The binder covers a surface of a BolA family transcriptional regulator where helices meet a strand and nearby loops, mixing hydrophobic side chains with histidines and charged groups.

Target sequence: MTAEELQSLIAAGLPCQHLRVEGDGRHWSAVIVSAEFEGKRLIQRHQRVYATLGARMHTDEVHALSMKTLTPAEWAASPDLH

The starting design is an 82-residue minibinder: GLSALVRAAAARAERMIDRLPDPDDRILARQLLELLKEAVEDGGLMPTFMGMARASMRHMTPQGRRVVRRITRNLVEAKRAQ

Predicted complex (target, then binder):
């Protein structure tokens, strides 16, 4: 699996204002910005992203995924992540 | 916010995680620690956290799993002690 494929899976299941996935096939780093995260706790945001991956969560395809899950307002307030 | 007892337990957890030799274990444990901090403050989220931790731990070494179970117990105990 490539970073582009993982990014496509997330984008297909979650409307994102910004989405960036980097990785080497084992370590993945994602910045995920979605209005759907408004009013959601961190656990709920992560759970929502995992839902876009479906059965792939149970394979080695998505091994170590580090995520920052932000609302558009939080994204605007985080210039260090741009 | 987190209490002083929970913050101290989280700092100890970070040191335990930093000592894990497997880099994937460190990535997964750090992410689980951030979720755990939220779950101890909102006990209704503990079952969701435990499910996510179990899924992540299947990708970890036995040493990494032991550390995650230990930091989980320690933060829960610290929350109950406040």
């Amino acid at each position: 699996m490539t970073a582009e494929e993982l990014q496509s899976l997330i984008a297909a299941g979650l409307p994102c204002q910004h989405l960036r996935v980097e990785g080497d096939g084992r370590h993945w780093s994602a910045v995920i910005v979605s209005a759907e995260f408004e009013g959601k706790r961190l656990i709920q945001r992560h759970q929502r992203v995992y839902a876009t991956l479906g059965a792939r969560m149970h394979t080695d395809e998505v091994h170590a995924l580090s995520m920052k899950t932000l609302t558009p307002a939080e994204w605007a307030a985080s210039p260090d992540l741009h | 916010g987190l209490s002083a007892l929970v913050r101290a337990a989280a700092a100890r957890a970070e040191r335990m995680i930093d000592r894990l030799p497997d880099p994937d274990d460190r990535i997964l444990a750090r992410q689980l620690l951030e979720l755990l901090k939220e779950a101890v403050e909102d006990g209704g989220l503990m079952p969701t956290f435990m499910g996510m931790a179990r899924a992540s731990m299947r990708h970890m070494t036995p040493q990494g799993r032991r550390v995650v179970r230990r930091i989980t117990r320690n933060l829960v105990e610290a929350k109950r002690a406040q």

All structures and effects here come from comparing computer predictions, with nothing measured. Each round makes substitutions in the working design, the best binder so far.

Problem: Binder R58, in helix 3, rests against target H58 and hydrogen-bonds to its backbone. What does R58→H do?

Solution: It is predicted to be tolerated, with no gain, so R58 stays. The shorter histidine only grazes target H58, while binder T48 and F49 gain contact with target Q47 and I43, respectively, perhaps offsetting the loss.

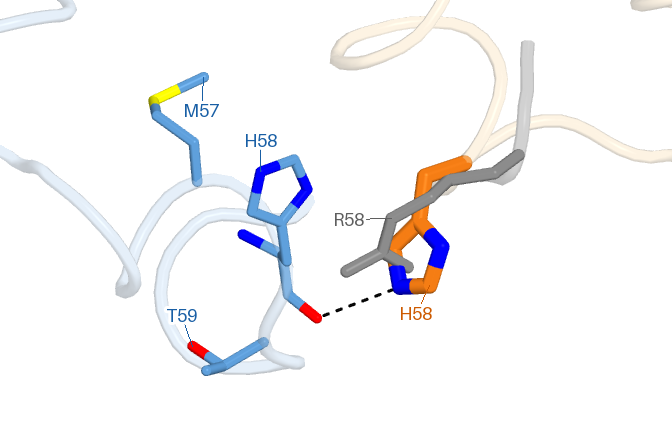
R58→H beside target M57, H58 and T59, with the old side chain gray, the new one orange and target residues blue. Dashes in these pictures mark polar contacts in a single prediction; only those that persist from model to model count as bonds in the text.

Problem: Binder L45, in helix 3, lies against target R41 and I43. How does L45→Y fare?

Solution: This is expected to help, and Y45 joins the working design. Tyrosine touches target I43 and Q44 and hydrogen-bonds to Q44. Its broad ring probably covers this part of the helix better than leucine does.

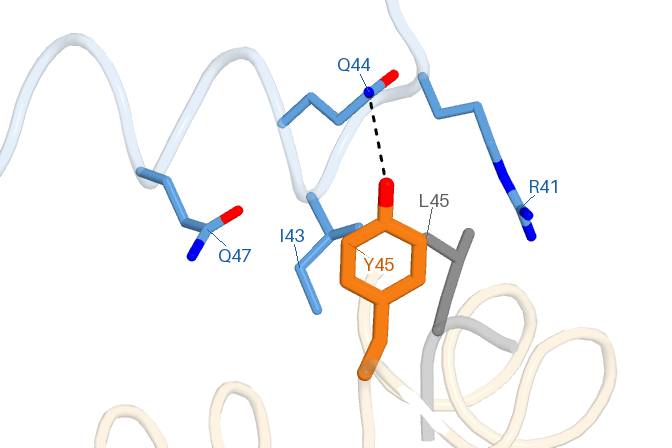
L45→Y with target R41, I43, Q44 and Q47.

Problem: Binder V76, in helix 4, has no lasting contact with the target. Does V76→I matter?

Solution: The predicted effect is neutral, and valine stays. Isoleucine adds a carbon but likewise makes no consistent contact.

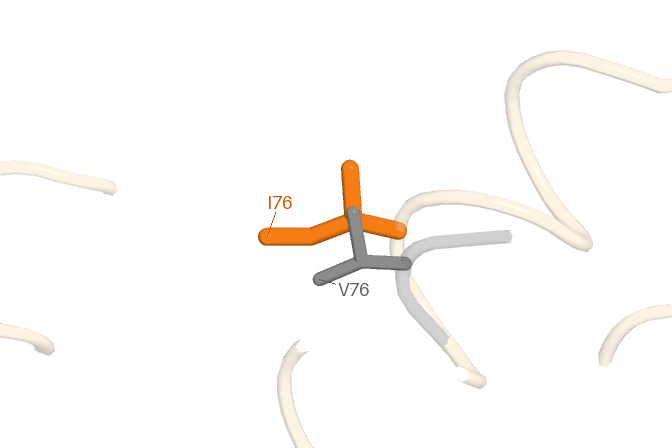
V76→I, with no target residue near enough to draw.

Problem: In helix 3, binder M52 nestles among target I43, H46, Q47 and Y50, while binder H59 touches and hydrogen-bonds to target H63. What follows from M52→V + H59→E?

Solution: The pair is predicted to be severely damaging and is dropped. The binder can no longer be placed reliably on the target. Valine's short reach or glutamate's charge could be responsible, but this round cannot separate them.

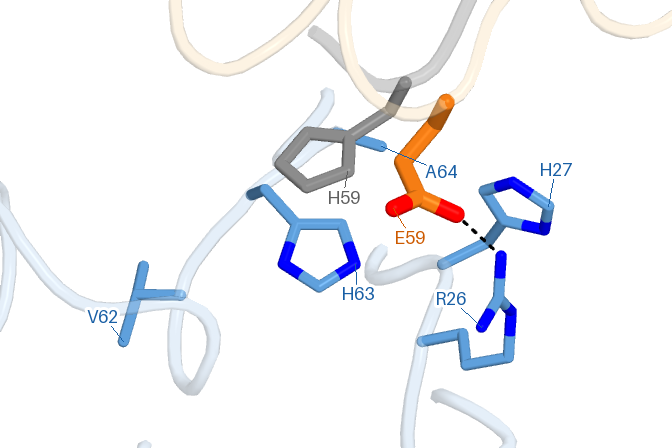
H59→E near target H27, H63 and A64.

Problem: Neither binder S56, in helix 3, nor binder V76 touches the target consistently. What about S56→T + V76→I?

Solution: Together they are predicted to be advantageous, and both are kept. T56 brushes target Y50, and binder E41 gains a salt bridge to target R41. Since V76→I alone changes little, threonine is the likelier contributor, perhaps by adjusting how the helix sits.

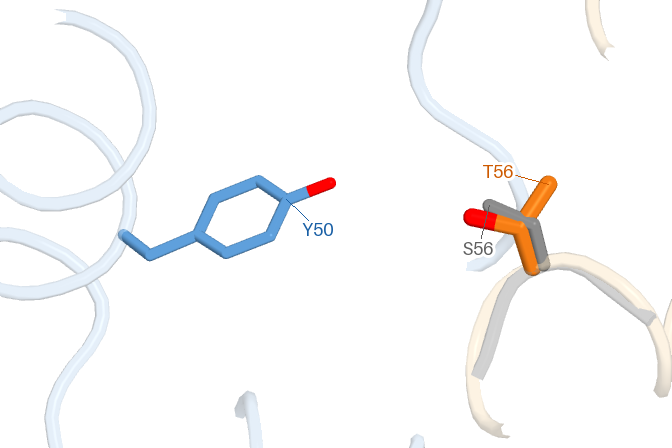
S56→T beside target Y50.

Problem: Binder H59 now hydrogen-bonds to target H63 and contacts both it and A64. What happens with H59→M?

Solution: Methionine is expected to hurt, so histidine stays. M59 touches target H27 and H63 without the hydrogen bond, and binder D24 loses its hold on H27. A flexible chain may suit this spot less than a ring does.

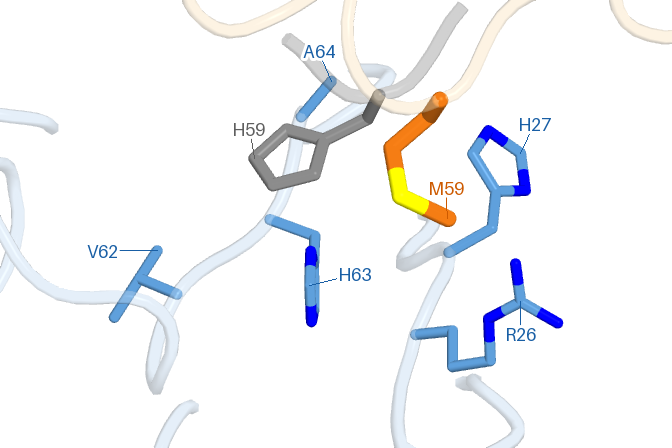
H59→M among target H27, H63 and A64.

Problem: Binder D24, in helix 2, leans on target H27 and hydrogen-bonds to it. How does D24→F compare?

Solution: It is predicted to be advantageous and is carried forward. F24 keeps the contact with target H27 but gives up the hydrogen bond. An aromatic face may suit that histidine better than a charge that is costly to shield from water.

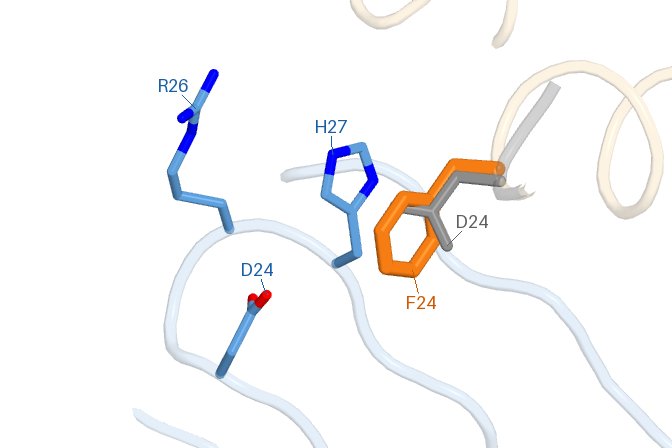
Binder D24→F with the target's D24, R26 and H27.

Problem: Binder L28, in helix 2, sits against target A64. What is the effect of L28→K?

Solution: Lysine is expected to hurt badly and is discarded. It hydrogen-bonds to target H27, but binder Q31 loses its bond to the backbone of target L65, and binder T48 and M52 lose some packing. Accommodating a charge here probably shifts the wider interface.

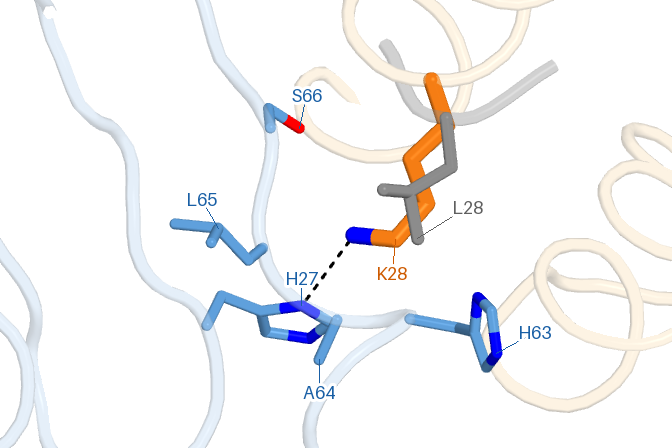
L28→K near target H27, A64, L65 and S66.

Problem: Binder F24 contacts target H27, and binder F49, in helix 3, skims target I43. Where does F24→M + F49→Y lead?

Solution: The combination is predicted to be damaging, and neither is kept. Both new residues make the same contacts as the old ones, leaving the decline unexplained and neither substitution singled out.

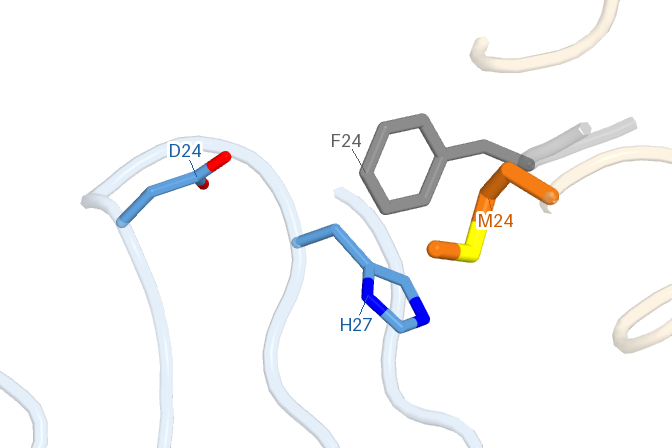
Binder F24→M beside target D24 and H27.

Problem: Binder L35, in helix 2, fits against target L42, I43 and H46. What does L35→Y bring?

Solution: It is expected to hurt, so leucine remains. Tyrosine keeps those neighbours and adds a hydrogen bond to target H46. Other contacts appear too, but binder Q31 parts from target S66. The ring may be too bulky here, despite the extra contacts.

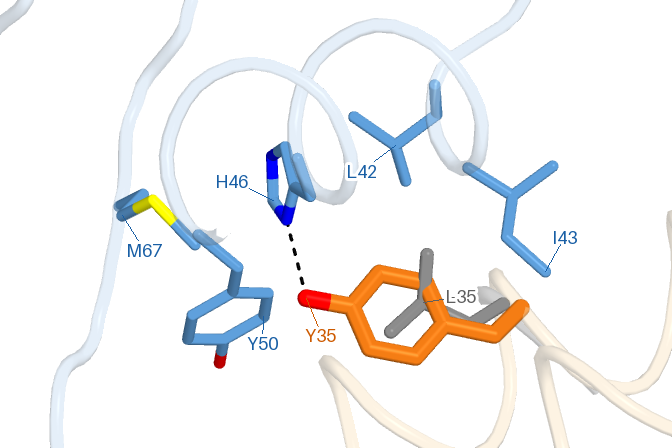
L35→Y with target L42, I43 and H46.

Problem: Binder Y45 touches target I43 and Q44, hydrogen-bonding to the latter. What comes of Y45→F?

Solution: Phenylalanine is predicted to be tolerated, and the working design keeps tyrosine. F45 covers target R41, I43 and Q44 without a hydrogen bond, suggesting that the ring matters more than the hydroxyl.

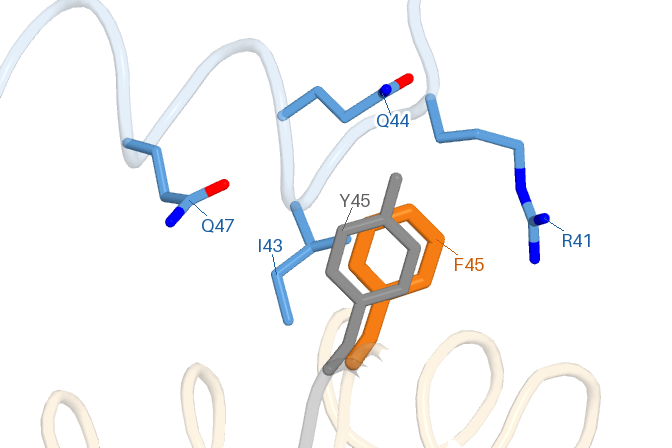
Y45→F beside target R41, I43 and Q44.

Problem: Binder D42, in a loop, forms a salt bridge with target R41, while binder Y45 engages target I43 and Q44. How does D42→R + Y45→E turn out?

Solution: This pair is predicted to be highly damaging and is set aside. E45 pairs with target R41, but R42 brings a like charge close to it, and binder E41 loses its salt bridge. Repulsion and loss of the ring may both contribute.

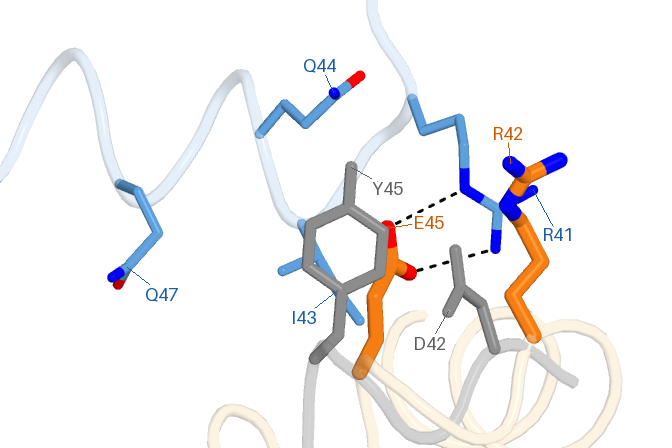
D42→R + Y45→E near target R41, I43 and Q44.

Problem: Binder M52 contacts target I43, H46, Q47 and Y50. What does M52→D do?

Solution: Aspartate is expected to hurt greatly, so M52 stays. No dependable arrangement of the complex emerges. This largely hydrophobic patch probably needs a long, uncharged side chain, which would also fit the round containing M52→V.

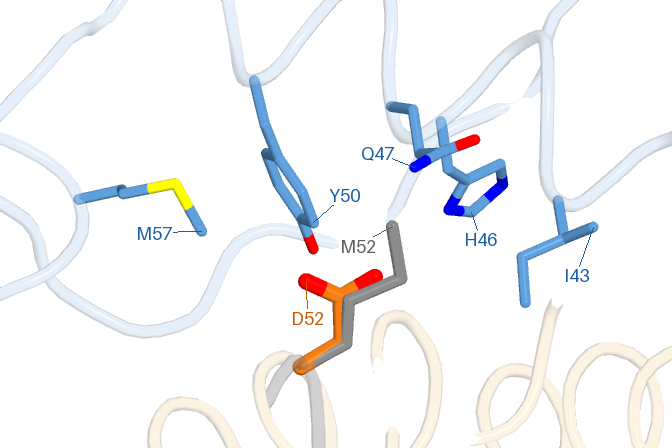
M52→D, laid onto the earlier design's pose, with target I43, H46, Q47 and Y50.

Problem: Binder H59 rests on target H63 and A64. How does H59→W fare?

Solution: Little change is predicted, and histidine is retained. Tryptophan keeps both contacts and also reaches target D60. Like histidine, and unlike methionine, it offers a flat ring with an NH group, which may be why it fits.

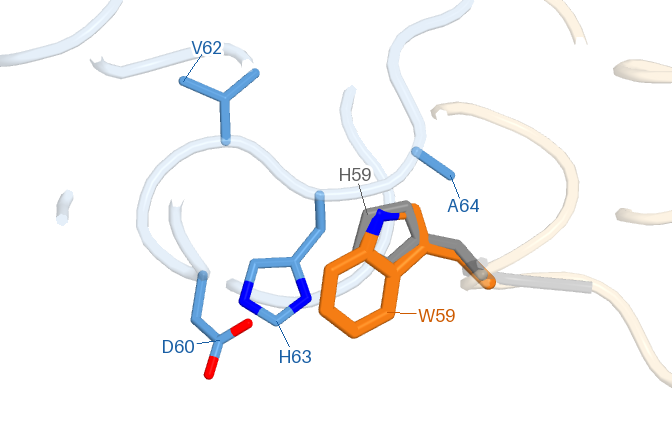
H59→W among target D60, H63 and A64.

Problem: Binder F49 makes only glancing contact with target I43. What happens with F49→I?

Solution: The substitution is predicted to be damaging and is left out. I49 settles against target I43, and some contacts appear elsewhere, but binder Y45 and T48 lose packing against target Q44 and Q47, respectively. The branched side chain may disturb its neighbours.

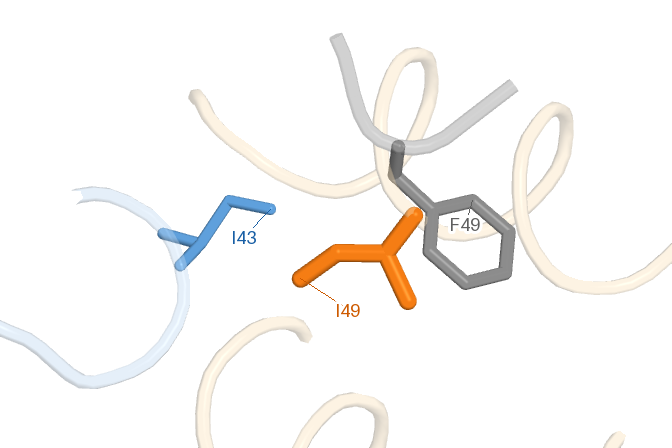
F49→I beside target I43.

Problem: Binder L28 still touches target A64. What is the effect of L28→M?

Solution: Methionine is expected to help and is adopted. It lies along target L65 and S66, while binder F24 reaches target A64, binder Y45 meets target R41, and binder H59 hydrogen-bonds to target D60. Methionine probably fits the strand by offering lysine's flexibility without its charge.

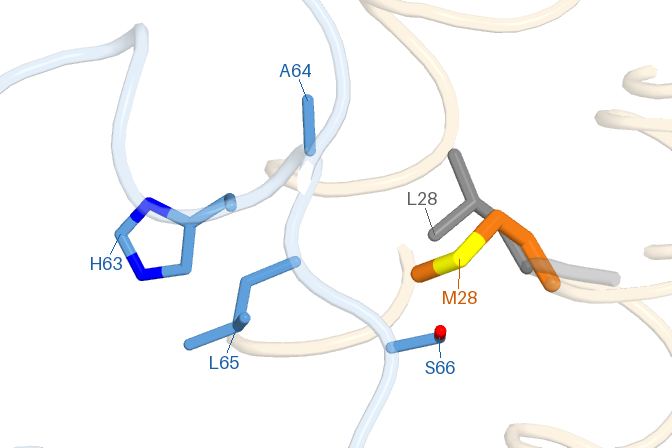
L28→M with target H63, A64, L65 and S66.

The best design overall carries D24→F + L28→M + L45→Y + S56→T + V76→I. It is predicted to be far better than the start, with a confidently modelled interface.

Final sequence: GLSALVRAAAARAERMIDRLPDPFDRIMARQLLELLKEAVEDGGYMPTFMGMARATMRHMTPQGRRVVRRITRNLIEAKRAQ

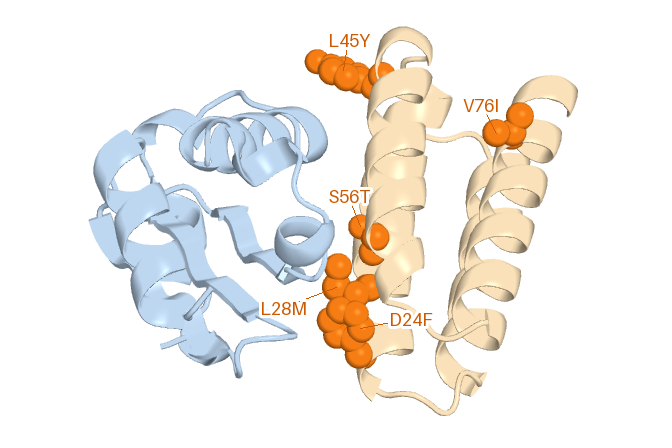
The final complex, with the target pale blue, the binder pale orange and side chains that differ from the start as orange spheres.

The predictions favor a hydrophobic centre, with binder L35 and the long M52 covering the target helix around I43 and H46. Beside it they favor aromatic rings at binder position 45, over target I43 and Q44, and at binder position 24, against target H27. Flexible, uncharged binder M28 suits the target's strand, and histidine or tryptophan at binder position 59 suits target H63. Threonine appears useful at binder position 56.

Polar contacts complete the modelled interface. Binder Q31 hydrogen-bonds to the backbone of target M67, and binder E38 to that of target L42 and I43, though neither binder position is varied here. Binder R58 forms a salt bridge with target D60.

On the binder, the predictions argue against lysine at 28, aspartate at 52, tyrosine at 35, isoleucine at 49 and methionine at 59. They also disfavor placing a positive charge beside target R41 while removing the ring at binder position 45. Overall, they favor well-fitted, uncharged side chains at the packing positions over an added hydrogen bond alone.